The starting design was a 115-residue nanobody, and it had no confidently predicted pose on its target, a DUF1844 domain-containing protein from an Acidobacteriota bacterium. All structures and outcomes here were computed, with none measured in a lab.

Target: MADQPQITFTLFVLSLAASAEIHLGSLPPPGSDKPQPPNLKAASHLIEVLAMLKDKTSGNLDEDEERRVDSVLYDLRLRFVEASGGEKRVVEP

Starting nanobody: QVQLQESGGGLVQAGGSLRLSCAASGSISDSSRTTWYRQAPGKQREWVATMSSFGGLGYASSVEGRFTLSRDNAKNTVYLQMNSLKPEDTAVYYCNLEDPEYSYWGQGTQVTVSS

Numbering runs sequentially along each chain, without an antibody scheme. Each step mutated the reference, meaning the best nanobody so far.

## Step 1: Positions 99 and 101

Asp99Trp and Glu101Tyr replaced two acids in the CDR3 loop, whose contacts were unknown without a reliable pose. The predicted effect was strongly positive, and this became the reference.

Tyr101 packed against target Glu82 and Gly86 and made backbone hydrogen bonds with Glu82 and Arg89, while Trp99's backbone bonded to target Lys88. Shedding negative charge near Glu82 may have helped, though the mutations were not tested separately.

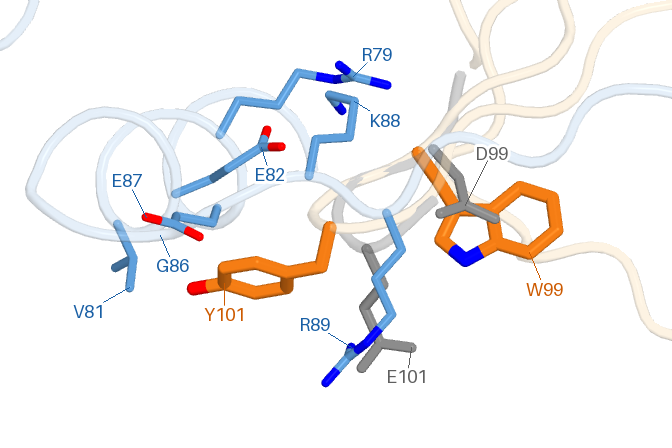
Glu101Tyr and Asp99Trp near target Glu82, Lys88 and Arg89, with old side chains gray, new ones orange and target residues blue. In every panel, a dashed line is a polar contact in that particular model; a bond that most other predictions lack is treated as absent in the text.

## Step 2: Positions 54 and 56

Phe54Tyr and Gly56Val changed CDR2. Phe54 had rested on target Leu14, Ala17, Val72 and Asp75; Gly56 had no steady partner. The variant ranked better, and both mutations were kept.

Tyr54 retained much of that packing and hydrogen-bonded to target Glu21 and, through its backbone, Arg68. Val56 covered target Leu14, Ala17, Ala18 and Glu21. A new hydroxyl and a compact hydrophobic group both plausibly suited this partly polar helical surface.

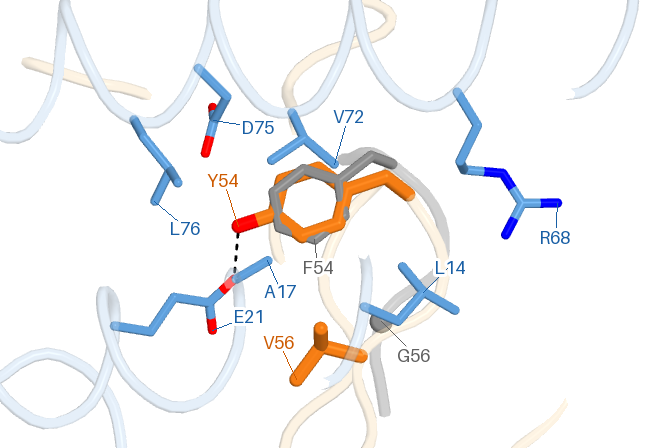
Phe54Tyr and Gly56Val beside target Leu14, Ala17, Glu21 and Val72.

## Step 3: Positions 33 and 101

Arg33Asp in CDR1 came with Tyr101His. Arg33 had formed a salt bridge with target Glu21 and hydrogen bonds with Ser26, while Tyr101 lay against Glu82 and Gly86. The pair ranked far worse and was dropped.

No reliable pose remained. Placing an acid opposite Glu21 was a likely cause, although histidine may have contributed.

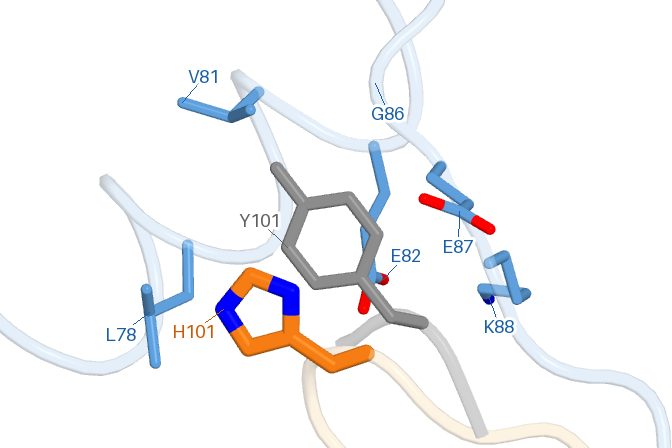
Tyr101His near target Glu82 and Gly86.

## Step 4: Positions 56 and 102

Val56Phe enlarged the side chain covering the target helix around Ala17, and Tyr102Glu replaced a ring lying on target Arg89. The predicted effect was strongly negative.

Phe56 touched target Ala18 and Leu27 but gave up Leu14, Ala17 and Glu21, suggesting it was too big for valine's spot. Glu102 only grazed Lys88 and Arg89, despite their complementary charge.

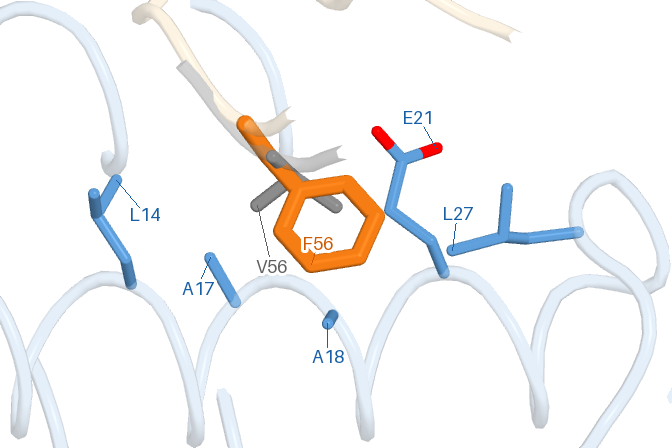
Val56Phe among target Leu14, Ala17, Ala18, Glu21 and Leu27.

## Step 5: Positions 52 and 55

Ser52Thr and Gly55Phe altered CDR2 residues that just brushed target Glu21 and Leu14, respectively. This design ranked far worse than the reference.

Phe55 packed on Leu14, but Thr52 found no steady partner, and the nanobody's Tyr54 lost its Ala17 contact and Glu21 hydrogen bond. The added bulk probably shifted the loop.

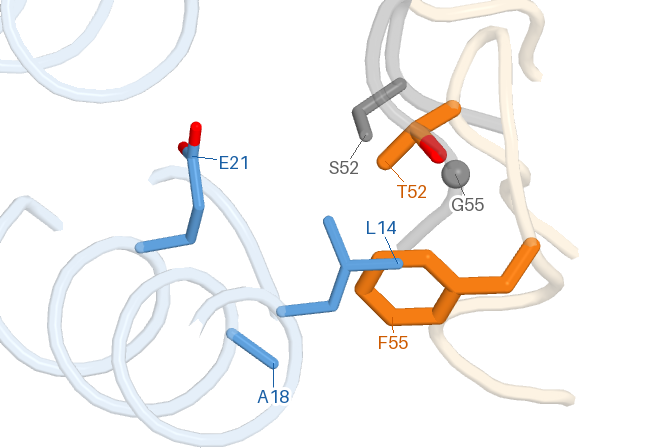
Gly55Phe and Ser52Thr near target Leu14, Ala18 and Glu21.

## Step 6: Positions 50 and 55

Thr50Val removed a hydroxyl from a residue against target Leu27, and Gly55Glu added charge at the edge of Leu14. Together they had a large negative predicted effect.

Val50 still met Leu27, while Glu55 made no lasting contact. Tyr54 shifted toward target Leu14 and Leu76, losing its bonds to Glu21 and Arg68. The loop may have needed glycine's backbone freedom.

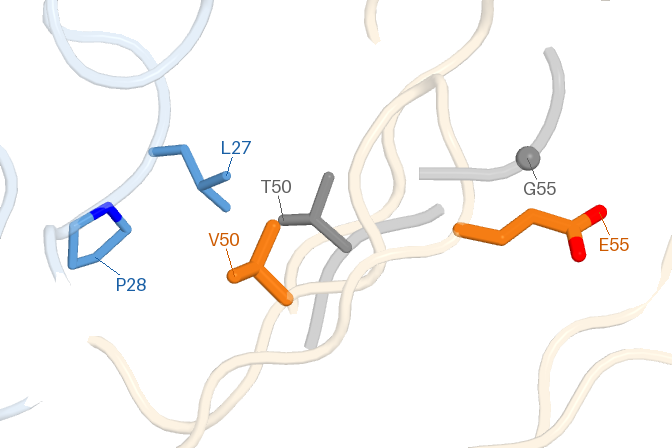
Thr50Val and Gly55Glu, with target Leu27 and Pro28.

## Step 7: Positions 55 and 102

Gly55Ile added a branched side chain beside target Leu14, and Tyr102Trp enlarged the ring on Arg89. The result ranked far worse.

Ile55 packed on Leu14, and Trp102 reached both Arg89 and Val91. Yet Tyr54 again lost its Glu21 bond, as with every replacement of Gly55, so the new packing apparently came at a neighbor's expense.

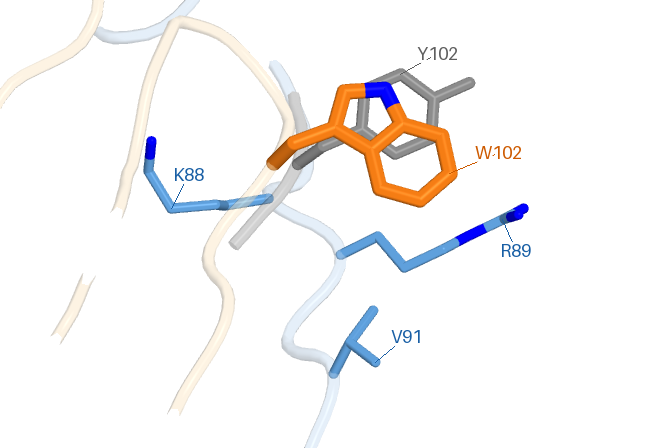
Tyr102Trp beside target Lys88, Arg89 and Val91.

## Step 8: Positions 99 and 101

Trp99Asp and Tyr101Glu restored the original acids, replacing residues that contacted target Lys88, Glu82, Gly86 and Arg89. The reversal ranked worse.

Backbone bonds to Lys88 and Arg89 survived, but position 101 no longer held Glu82 or Gly86. The nanobody's Glu98 also lost its salt bridge to target Arg79 and sat near Glu82. Lost packing and charge repulsion were both plausible costs.

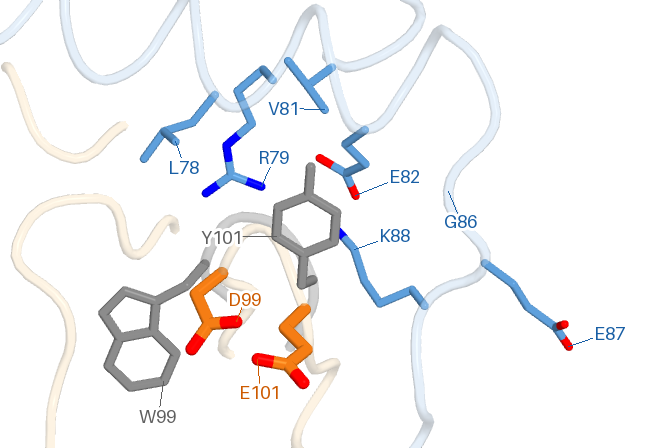
Tyr101Glu and Trp99Asp near target Arg79, Glu82 and Lys88.

## Step 9: Positions 52 and 58

Ser52His and Gly58Phe put rings where small residues had skimmed target Glu21 and Leu27. The predicted effect was negative by a wide margin.

His52 hydrogen-bonded to Glu21, and Phe58 packed on Ala18 and Leu27. Meanwhile Tyr54 lost both Glu21 and Ala17, suggesting that the newcomers displaced an established contact.

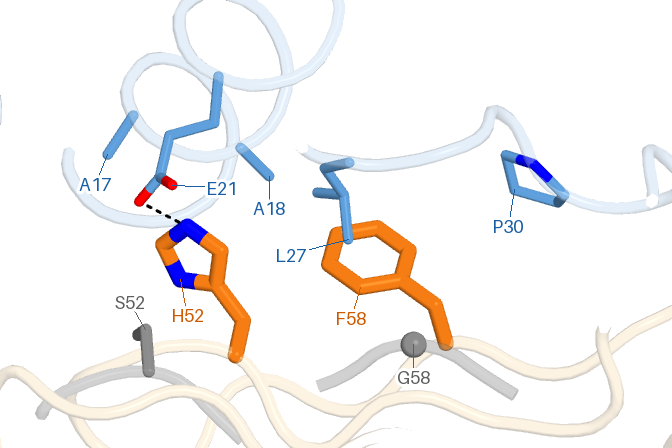
Ser52His and Gly58Phe near target Ala18, Glu21 and Leu27.

## Step 10: Positions 28 and 102

Ile28Val trimmed a CDR1 residue with no steady target contact, and Tyr102Ile replaced the ring on target Arg89. The predicted effect was positive, making this the new reference.

Val28 likewise stayed off the target, while Ile102 packed on Val91 instead of Arg89. Pairing two branched hydrophobic side chains may have helped, but an indirect contribution from Val28 could not be excluded.

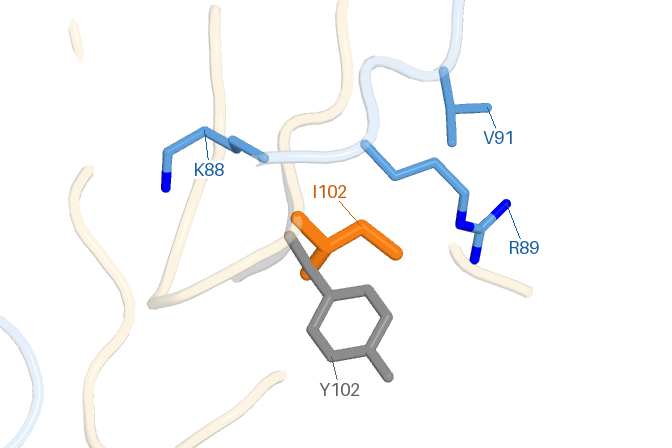
Tyr102Ile beside target Arg89 and Val91.

## Step 11: Positions 31 and 101

Ser31Phe changed a CDR1 residue hydrogen-bonded to target Asp75 and, through its backbone, Arg79. Tyr101Gln removed the ring on Glu82 and Gly86. The combination ranked far worse.

Phe31 packed on target Ser71, Tyr74 and Asp75 but had no hydroxyl to offer Asp75. Gln101 kept the backbone bonds without the packing. Either loss could have mattered.

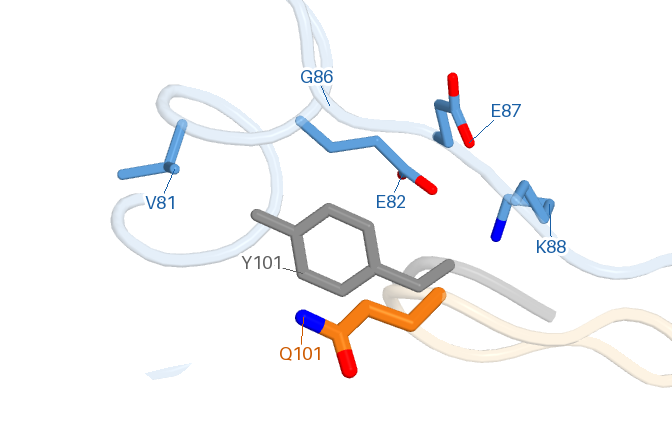
Tyr101Gln near target Glu82 and Gly86.

## Step 12: Positions 31 and 101

Ser31His and Tyr101Asn revisited the serine bonded to target Asp75 and the tyrosine against Glu82. Here the predicted effect was negative.

His31 touched target Ser71 and Tyr74 but lost Asp75 and Arg79, and Asn101 kept only the backbone link to Arg89. Polarity alone seemed insufficient at these sites. The contacts did not explain why the penalty was milder than in step 11.

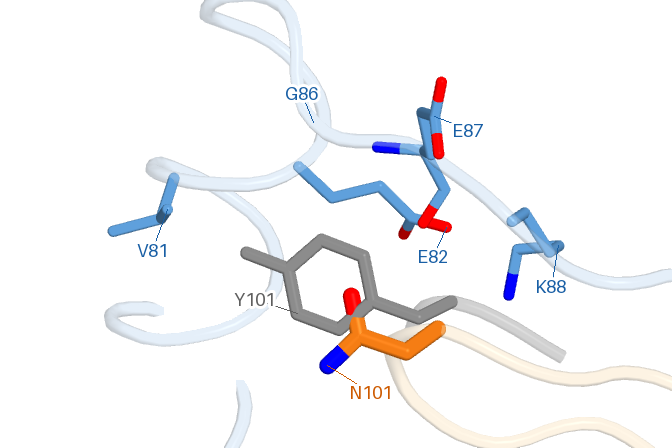
Tyr101Asn near target Glu82 and Gly86.

## Step 13: Positions 58 and 103

Gly58Tyr added a ring at the fringe of target Leu27. Ser103Gly stripped a side chain that touched target Lys88 and Val90, on a backbone paired with Arg89 and Val91. The variant ranked far worse.

Tyr58 packed on Ala18 and Leu27, and Gly103 kept only the backbone pairing. Ser31 lost its bonds to target Asp75 and Arg79, hinting that the whole nanobody had shifted.

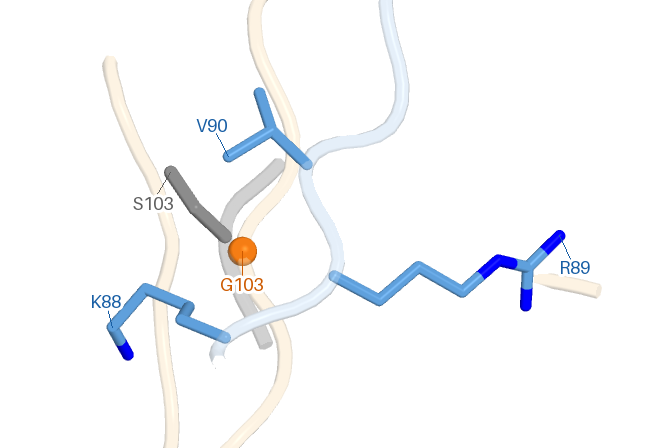
Ser103Gly beside target Lys88, Arg89 and Val90.

## Step 14: Positions 100 and 101

Pro100Ser and Tyr101Glu replaced neighbors that together covered target Leu78, Arg79, Glu82 and Gly86. Their predicted effect was sharply negative.

Ser100 had no stable contact, Glu101 traded Glu82 and Gly86 for Leu78, and Ser31 again lost its hydrogen bonds. Proline had probably supplied rigidity as well as packing.

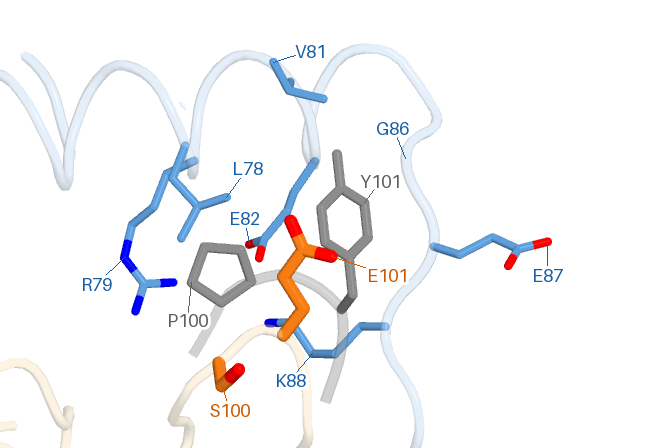
Tyr101Glu and Pro100Ser near target Leu78, Arg79 and Glu82.

## Step 15: Positions 52 and 98

Ser52Asn changed a glancing contact with target Glu21, while Glu98Tyr removed an acid salt-bridged to Arg79 and Lys88. The design ranked far worse.

It could no longer be placed confidently. Losing the salt bridges was a likely reason, though larger residues at position 52 had accompanied setbacks before.

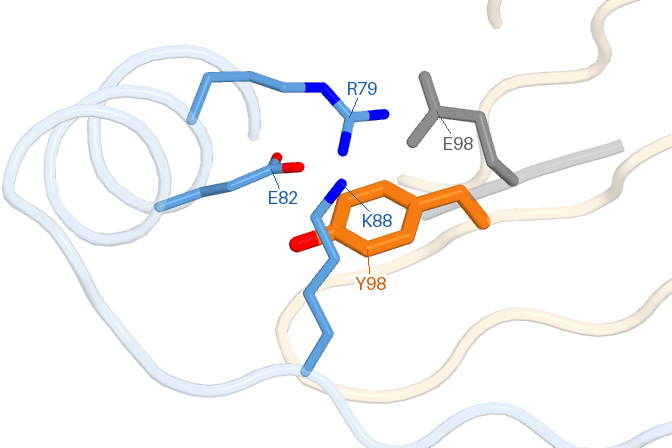
Glu98Tyr near target Arg79, Glu82 and Lys88.

## Step 16: Positions 33 and 98

Arg33Trp and Glu98Tyr substituted aromatics for the charged partners of target Glu21, Arg79 and Lys88. The predicted effect was heavily negative.

Again there was no dependable pose, presumably because neutral rings could not replace those charge pairs.

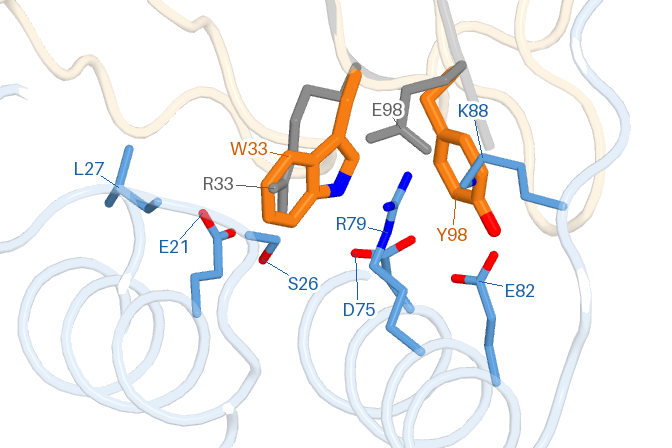
Arg33Trp and Glu98Tyr laid onto the reference's pose, near target Glu21, Arg79 and Lys88.

## The resulting design

The step 10 design was the best overall, ranking far better than the start and giving a confident predicted interface. It carried Ile28Val, Phe54Tyr, Gly56Val, Asp99Trp, Glu101Tyr and Tyr102Ile.

Final nanobody: QVQLQESGGGLVQAGGSLRLSCAASGSVSDSSRTTWYRQAPGKQREWVATMSSYGVLGYASSVEGRFTLSRDNAKNTVYLQMNSLKPEDTAVYYCNLEWPYISYWGQGTQVTVSS

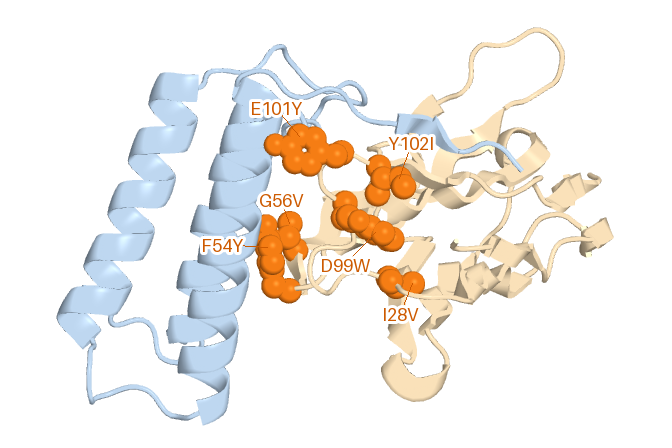
The final complex, with the target pale blue, the nanobody pale orange and side chains that differ from the start as orange spheres.

## What this target wants

Because mutations came in pairs, individual preferences remain inferences. On the target's helices, the predictions favor Tyr54 for packing and a hydrogen bond to target Glu21, compact Val56 over target Leu14, Ala17 and Ala18, and a small hydroxyl at Ser31 for target Asp75. They also favor complementary charges, with Arg33 facing target Glu21 and Glu98 meeting target Arg79 and Lys88.

In CDR3, they favor Trp99, rigid Pro100, aromatic Tyr101 against target Glu82 and hydrophobic Ile102 on target Val91. The backbone of residues 101, 103 and 105 pairs with the target strand spanning Arg89 to Val91.

The predictions disfavor removing the salt bridges, putting acids or smaller polar residues at position 101, and enlarging Ser52, Gly55, Val56 or Gly58. Extra bulk in CDR2 often made a new contact while costing established ones.